The binder covered a patch of loops and short helical stretches on an EVE domain-containing protein from Pseudonocardia. One part of this surface presented a tyrosine among charged side chains, and another presented an arginine followed by a loop bearing valine, histidine and glycine.

Target sequence: MRLTSADIGAWLFRCSPRSWADAAGDGRPVDGWCVLATYRLELISPGQPAVLWVTGSRGTRPEPGIWMAGFTTGEVDPGSGDRSPGDGAAGQKRRPRVGLRMTGLQSPVPRDRLRTDRRTERLEVLRVAHGSNPSYLTPEEKAAVEEMIGGWPHPA

Starting minibinder, 63 residues: MKTLKEMIEEDDLDGVWDYYYENGNDLTEEQAEEIAKVLNKHLDNEVIAIEFKGKYQLEFPRK

Here is the predicted structure of the unmutated complex.
Amino acid sequence: MRLTSADIGAWLFRCSPRSWADAAGDGRPVDGWCVLATYRLELISPGQPAVLWVTGSRGTRPEPGIWMAGFTTGEVDPGSGDRSPGDGAAGQKRRPRVGLRMTGLQSPVPRDRLRTDRRTERLEVLRVAHGSNPSYLTPEEKAAVEEMIGGWPHPA
Amino acid sequence: MKTLKEMIEEDDLDGVWDYYYENGNDLTEEQAEEIAKVLNKHLDNEVIAIEFKGKYQLEFPRK
């Protein structure tokens, strides 16, 4: 069953520990993220809440969980179906990129905390750790995360 | 370099997820169904193949 806009309280972007170290781990704002080209991209619009989820095993650095929050800009670069080889290695597909304005959280939310709260224990990212990118929070899940982080960050 | 078929035969879930991540907007129906089948053997969550613009992708129904 496809998601609809009513299902989306926030988008969740999946970040490997390596990508975290390269792109976001020094506290720099995140202005975009590469994603899988699914139907979900048609549901993205300006100003939707967004979080960055760092994957990994328990005990890794950073701990798996939500480390950044912010909003979508509404920009979606769909990537390539008709590929020009001039953008890199020959034959390389260019992935879709979603525009974001996310900043580091003062109070990141570890995966284990989300697993033990009834409001968030059913998150898609917890049910399917390597699943879709983007993943999502329902409106109720977003409200719970907002409480955990002390309010949703505002753009500067 | 393993193929998707080899990854499925070996229950190489990390390989299957990496394949999906690299190719998930360009799967055939057979590929998506085979991926969903192996994932359903190992996940507590249902995984289904859905069609989008003539290609296939995975979805994870909420229960």

All structures and effects on binding were computed, not measured. Each variant was built on the current lead, meaning the best design up to that point, and compared with it. Mutations always refer to the binder.

## Variant 1: N25P/E59Y

In the starting design, the binder's loop residue N25 rested against target A37. E59, on its second strand, lay against target Y39, hydrogen-bonded to it and formed a salt bridge with target R40.

Predicted binding was weaker, and no reliable bound structure emerged. Tyrosine cannot make the salt bridge and proline restricts the backbone, so either mutation could have been responsible.

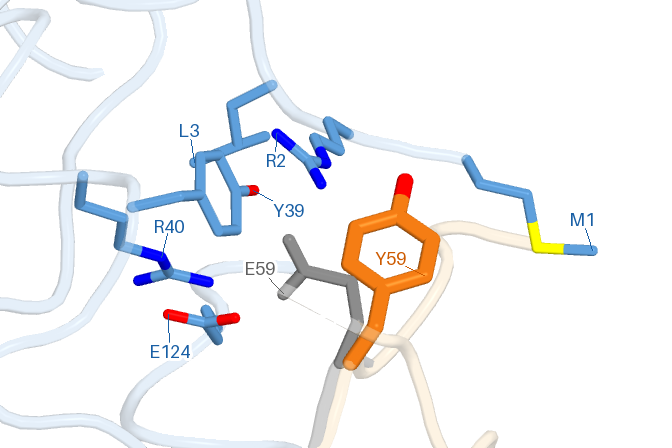
E59Y beside target Y39, R40 and E124, with the old side chain in gray, the new one in orange and target residues in blue. These views use one predicted model apiece and draw its polar contacts as dashes; some don't hold up in repeat predictions, and the text doesn't count them.

## Variant 2: P61G/K63E

Both mutations fell in the binder's tail, where P61 grazed target R127 and K63 grazed target R122.

Expected affinity was essentially unchanged, so the starting design stayed. E63 gained a salt bridge to target R122, and binder R62 gained one to target D7. The backbone hydrogen bond to target R127 moved from F60 to G61. The contacts alone did not explain why the added charge pairs brought no benefit.

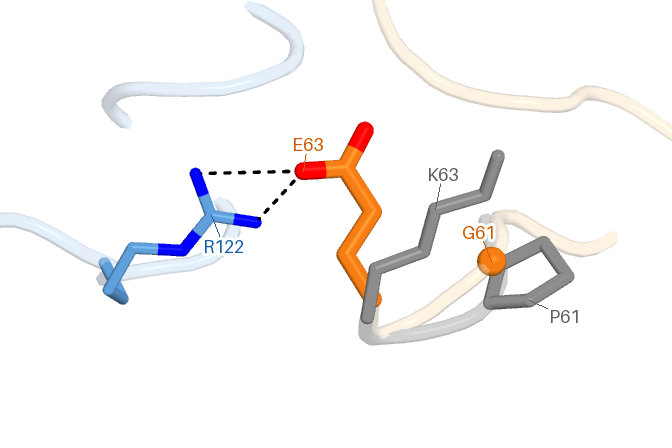
P61G and K63E, shown with target R122.

## Variant 3: E59R

This mutation reversed the charge of E59, which paired with target R40 but also sat near the negatively charged target E124.

It was predicted to diminish binding sharply, and the binder could not be placed with confidence. Putting a positive charge next to target R40 probably cost more than any attraction to E124 could repay.

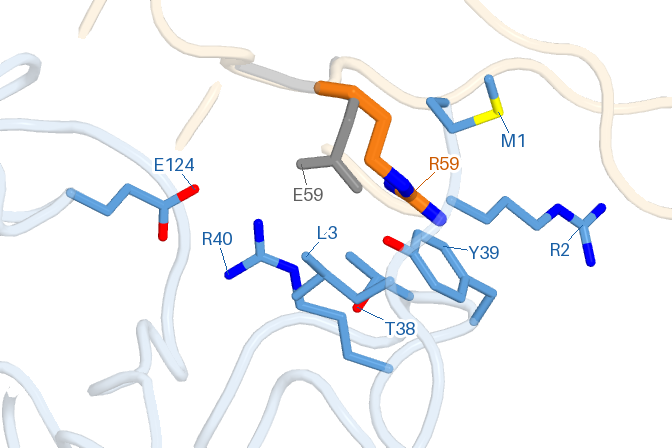
E59R overlaid on the earlier design's pose, near target Y39, R40 and E124.

## Variant 4: I50K

I50, on the binder's first strand, made nonpolar contact with target Y39.

With lysine there, predicted binding was much weaker and the bound arrangement uncertain. Isoleucine offers an aromatic ring a compact hydrophobic surface, whereas lysine carries a charge that is costly to shield from water, which may explain the loss.

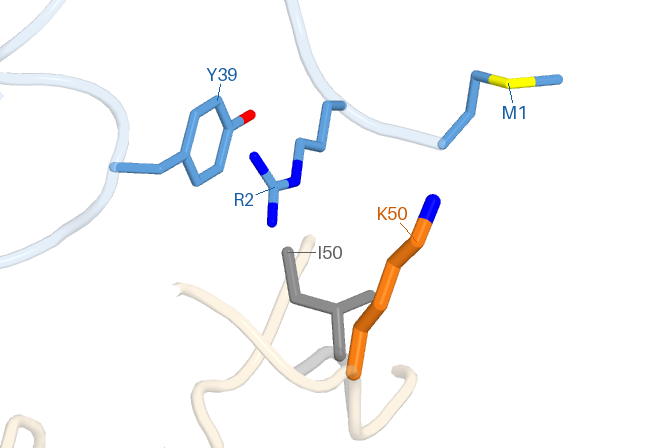
I50K overlaid on the earlier design's pose, near target M1, R2 and Y39.

## Variant 5: Y21E/E59S

Y21, on the binder's second helix, touched and hydrogen-bonded to target R95 and N133. E59 engaged target Y39 and R40.

The pair was expected to reduce affinity and gave no dependable pose. Serine is too short and too neutral to replace the salt bridge, a plausible cause, though the two mutations were not separated here.

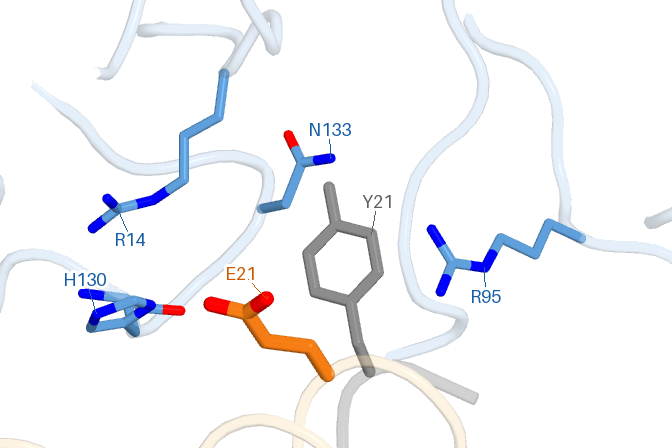
Y21E among target R14, R95, H130 and N133.

## Variant 6: E22R

E22, also on the second helix, formed a salt bridge with target R95.

Reversing its charge was predicted to boost binding, and this variant became the current lead. R22 itself only brushed target K93, but its neighbor Y21 gained contacts with target L36 and G131. The benefit may therefore have been indirect, with the helix settling differently once the salt bridge was gone.

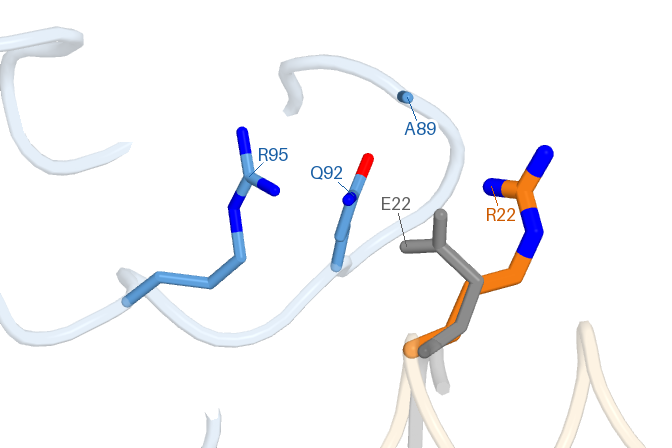
E22R near target A89, Q92 and R95.

## Variant 7: W17Q/F60I

Two aromatic binder residues shared one target loop. W17, on the second helix, contacted target V128, H130 and G131, while F60, in the tail, contacted target V128, G131 and S132.

Predicted affinity fell steeply, with no trustworthy pose to inspect. Removing both rings may have left too little packing against this loop, but that did not show that each was needed.

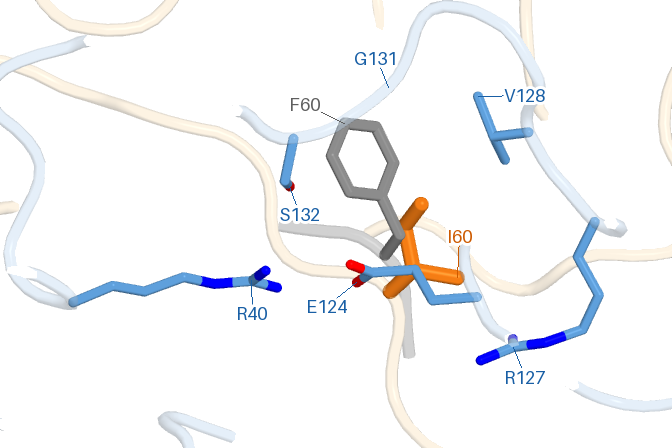
F60I with target R127, V128, G131 and S132.

## Variant 8: Q57A/K63L

Q57, on the second strand, lay against target T38 and hydrogen-bonded to the backbone of target Y39. In the current lead, K63 made a backbone hydrogen bond to target R122.

The variant was expected to reduce affinity greatly, and its placement was unresolved. Leucine can still make a backbone bond, whereas alanine cannot replace glutamine's amide, so Q57A was the likelier, though unproven, cause.

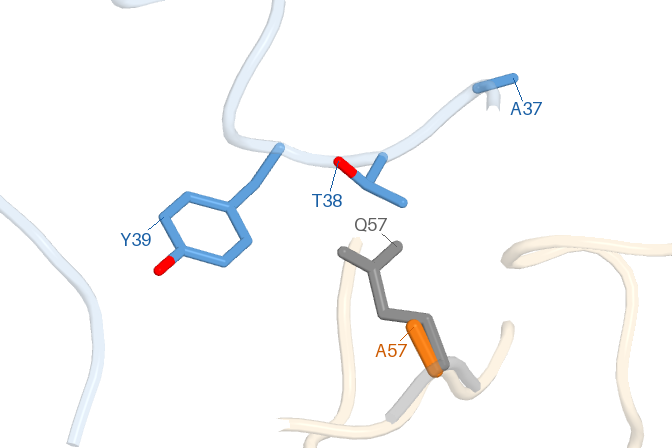
Q57A next to target A37, T38 and Y39.

## Variant 9: N25D/E59A

N25 now touched target L36, A37 and T38, and E59 still held target Y39 and R40.

Predicted binding was far weaker. D25 stayed against target L36 and A37 and hydrogen-bonded to the latter's backbone, but A59 merely skimmed target M1. Binder W17 and Y21 also lost contacts. The missing glutamate interactions offered the simplest explanation, in line with E59R.

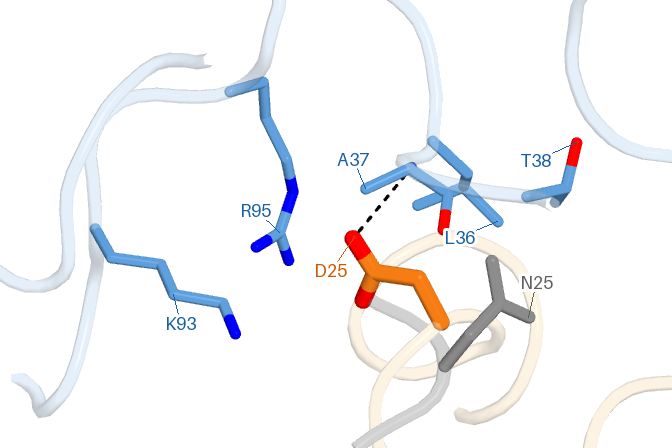
N25D with target L36, A37, T38, K93 and R95.

## Variant 10: F52V/E59Q

F52, on the first strand, covered target T38, Y39 and E42. It was shortened to valine while E59, the partner of target R40, became its neutral counterpart.

Together the mutations were predicted to diminish binding substantially, and no clear pose was found. Less packing and a lost charge pair could both have loosened the hold around target Y39.

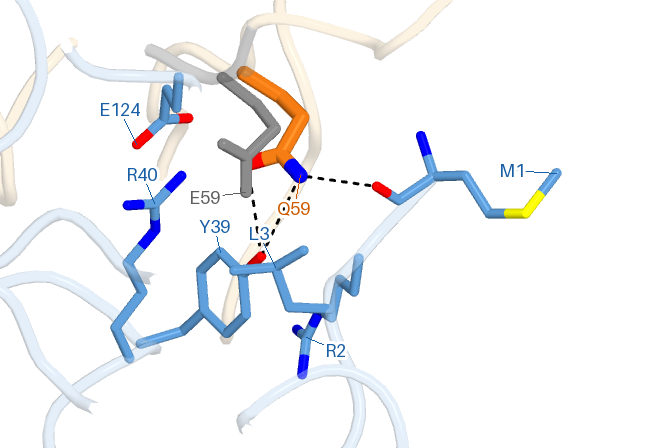
E59Q beside target Y39, R40 and E124.

## Variant 11: I48S/E59A

I48, on the first strand, made only glancing contact with target M1, while E59 bonded to target Y39 and R40.

Expected affinity again dropped a long way, without a reliable bound structure. Losing the glutamate was a likely contributor, although serine might also have destabilized the binder's strand.

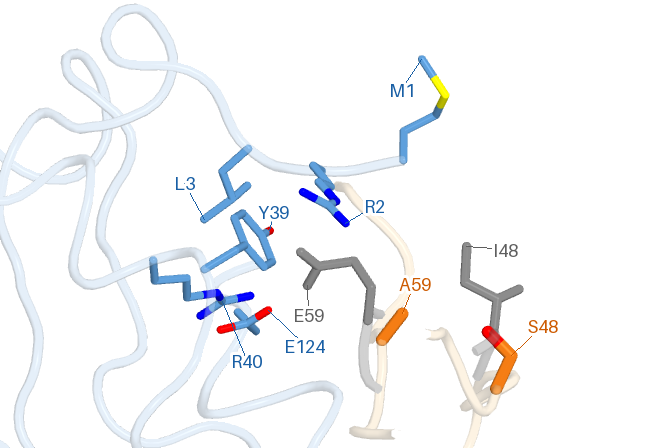
I48S and E59A with target M1, Y39 and R40.

## Variant 12: F52M

Here F52 alone was changed, replacing the ring over target T38, Y39 and E42 with a flexible hydrophobic chain.

Predicted binding was weaker. M52 kept target Y39 and reached target R2, but lost T38 and E42. This suggested that a flat ring fitted the site in a way that hydrophobicity alone could not match.

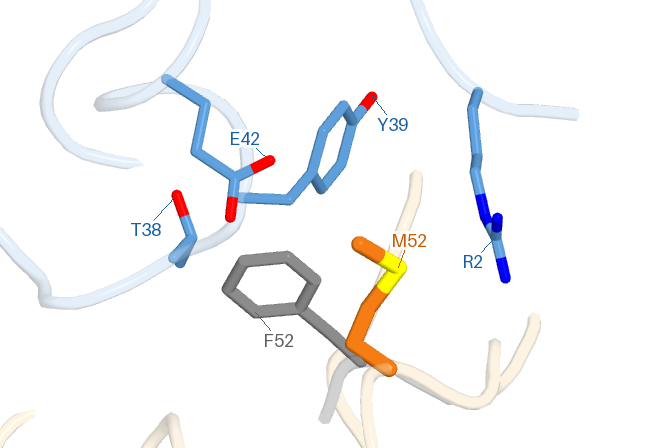
F52M among target R2, T38, Y39 and E42.

## Variant 13: Y21E/N45Q

In the current lead, Y21 touched target L36 and G131 and hydrogen-bonded to the G131 backbone. The binder's loop residue N45 hydrogen-bonded to target R127 and lay against it and V128.

This combination was expected to enhance affinity, and it joined E22R in the current lead. E21 formed a hydrogen bond with target H130, and Q45 preserved the one to target R127. Binder Q57 and R62 gained packing on target Y39 and T138, respectively, while W17 and F60 lost some loop contacts. The histidine bond may have helped, but neither mutation was tested alone. In hindsight, E59S looked the more likely liability in variant 5.

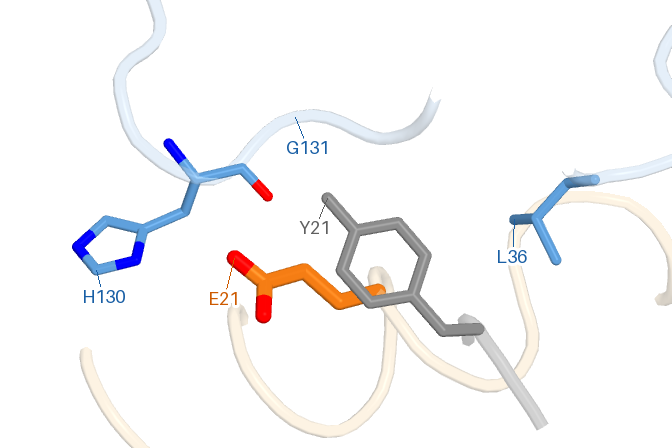
Y21E near target L36, H130 and G131.

## Variant 14: Q45K/K63P

Q45 touched and hydrogen-bonded to target R127, while K63 had only slight contact with target R122.

The variant was predicted to diminish binding severely. K45 found no stable partner, and binder F60 lost its backbone bond to target R127. New contacts from P63 to target R127 and from R62 to target Y136 did not compensate. Lysine was probably a poor neighbor for the arginine, and proline may also have reshaped the tail.

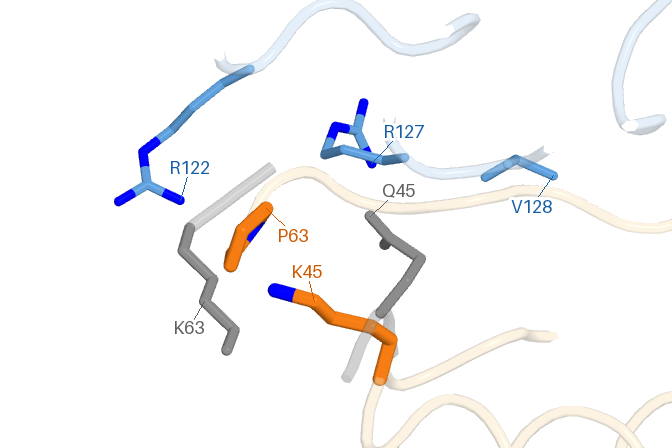
Q45K and K63P with target R122, R127 and V128.

## Variant 15: W17E/N25G

At this point W17 rested on target V128 and H130, and N25 on target L36 and A37.

Predicted binding was stronger, and both mutations were carried into the current lead. E17 still touched target H130, while G25 kept only faint contacts. Binder Y20 now reached target G131, and Q45 reached target V128. Smaller side chains may have let these other residues settle against the loop, though the credit could not be divided. Tryptophan was evidently dispensable here, which cast suspicion on F60I in variant 7.

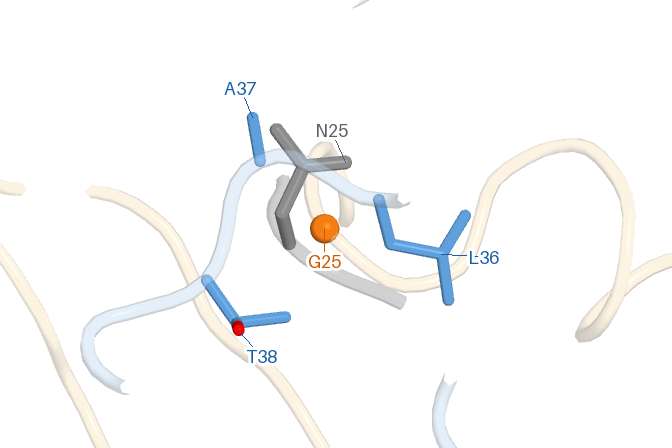
N25G beside target L36, A37 and T38.

## Variant 16: F52H

The F52 ring, still over target T38, Y39 and E42, was exchanged for a smaller, polar one.

Predicted binding held about level, and the current lead was kept. H52 lay against target Y39 and hydrogen-bonded to target E42, perhaps offsetting the packing it gave up. Set beside F52M, this supported a preference for a ring.

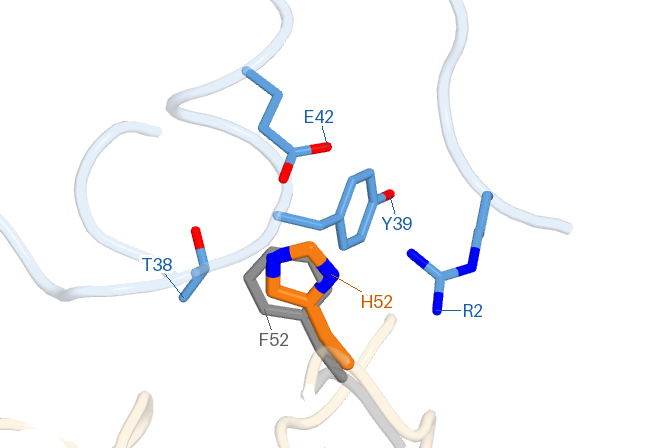
F52H among target R2, T38, Y39 and E42.

## Variant 17: E59D/R62K

Both mutations conserved charge. E59 engaged target Y39 and R40, and R62, in the tail, touched target T138 and formed a salt bridge with target E141.

The pair was expected to reduce affinity. D59 made the same kinds of contact as glutamate, and K62 kept its salt bridge but shifted from target T138 to R127. Binder Q57 lost its packing on target Y39. Side-chain length and shape seemed to matter at one or both positions.

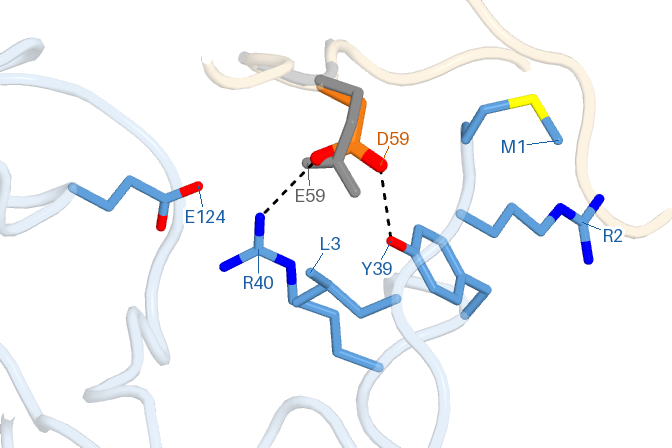
E59D beside target Y39, R40 and E124.

## Variant 18: R22L/Q45K

R22 scarcely reached target L36, whereas Q45 hydrogen-bonded to target R127 and touched target V128.

Predicted binding was much weaker. L22 made a backbone hydrogen bond to target R95, but K45 lost the bond to target R127 and placed a positive charge beside it. Both variants containing Q45K fared badly, pointing to repulsion, although each carried a second mutation.

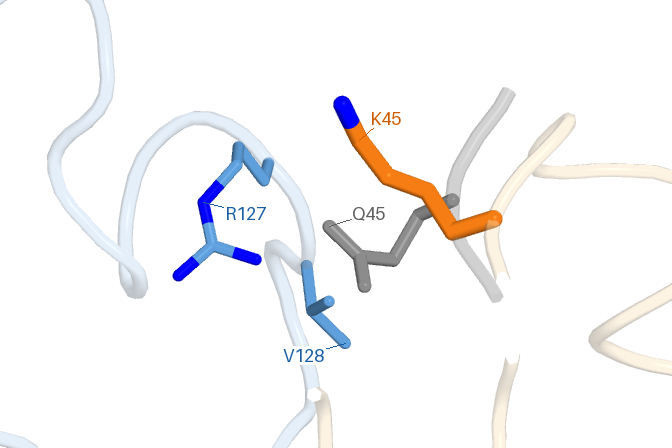
Q45K next to target R127 and V128.

## The final design and what the target favors

The best design was variant 15, carrying W17E/Y21E/E22R/N25G/N45Q. Its predicted binding was far stronger than that of the starting design, and its interface was modelled with confidence.

Final sequence: MKTLKEMIEEDDLDGVEDYYERNGGDLTEEQAEEIAKVLNKHLDQEVIAIEFKGKYQLEFPRK

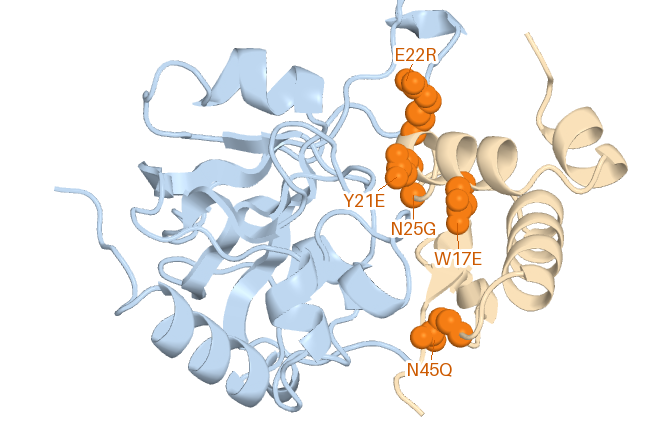
The final complex, with the target in pale blue, the binder in pale orange and side chains that differ from the start as orange spheres.

The predictions favored a binder that surrounded target Y39 with a hydrophobic residue at 50, a ring at 52 (phenylalanine or histidine) and a glutamine at 57 to reach the target backbone. Glutamate at 59 completed this group by bonding to target Y39 and R40. Every variant that replaced it had weaker predicted binding, though only E59R changed it alone.

Along target R127 to G131, the favored binder had phenylalanine at 60, a neutral amide at 45 and tyrosine at 20, with glutamates at 17 and 21 facing target H130. Arginine at binder position 62 paired with target E141. Arginine at 22 and glycine at 25 were favored despite making little direct contact. Several of these preferences rested on paired mutations, and position 20 was never varied.

The predictions argued against positive charge at binder positions 50 and 59, and probably 45, and against giving up the ring at 52 or, less certainly, the ring at 60 and the amide at 57. Extra salt bridges from the tail brought no predicted gain.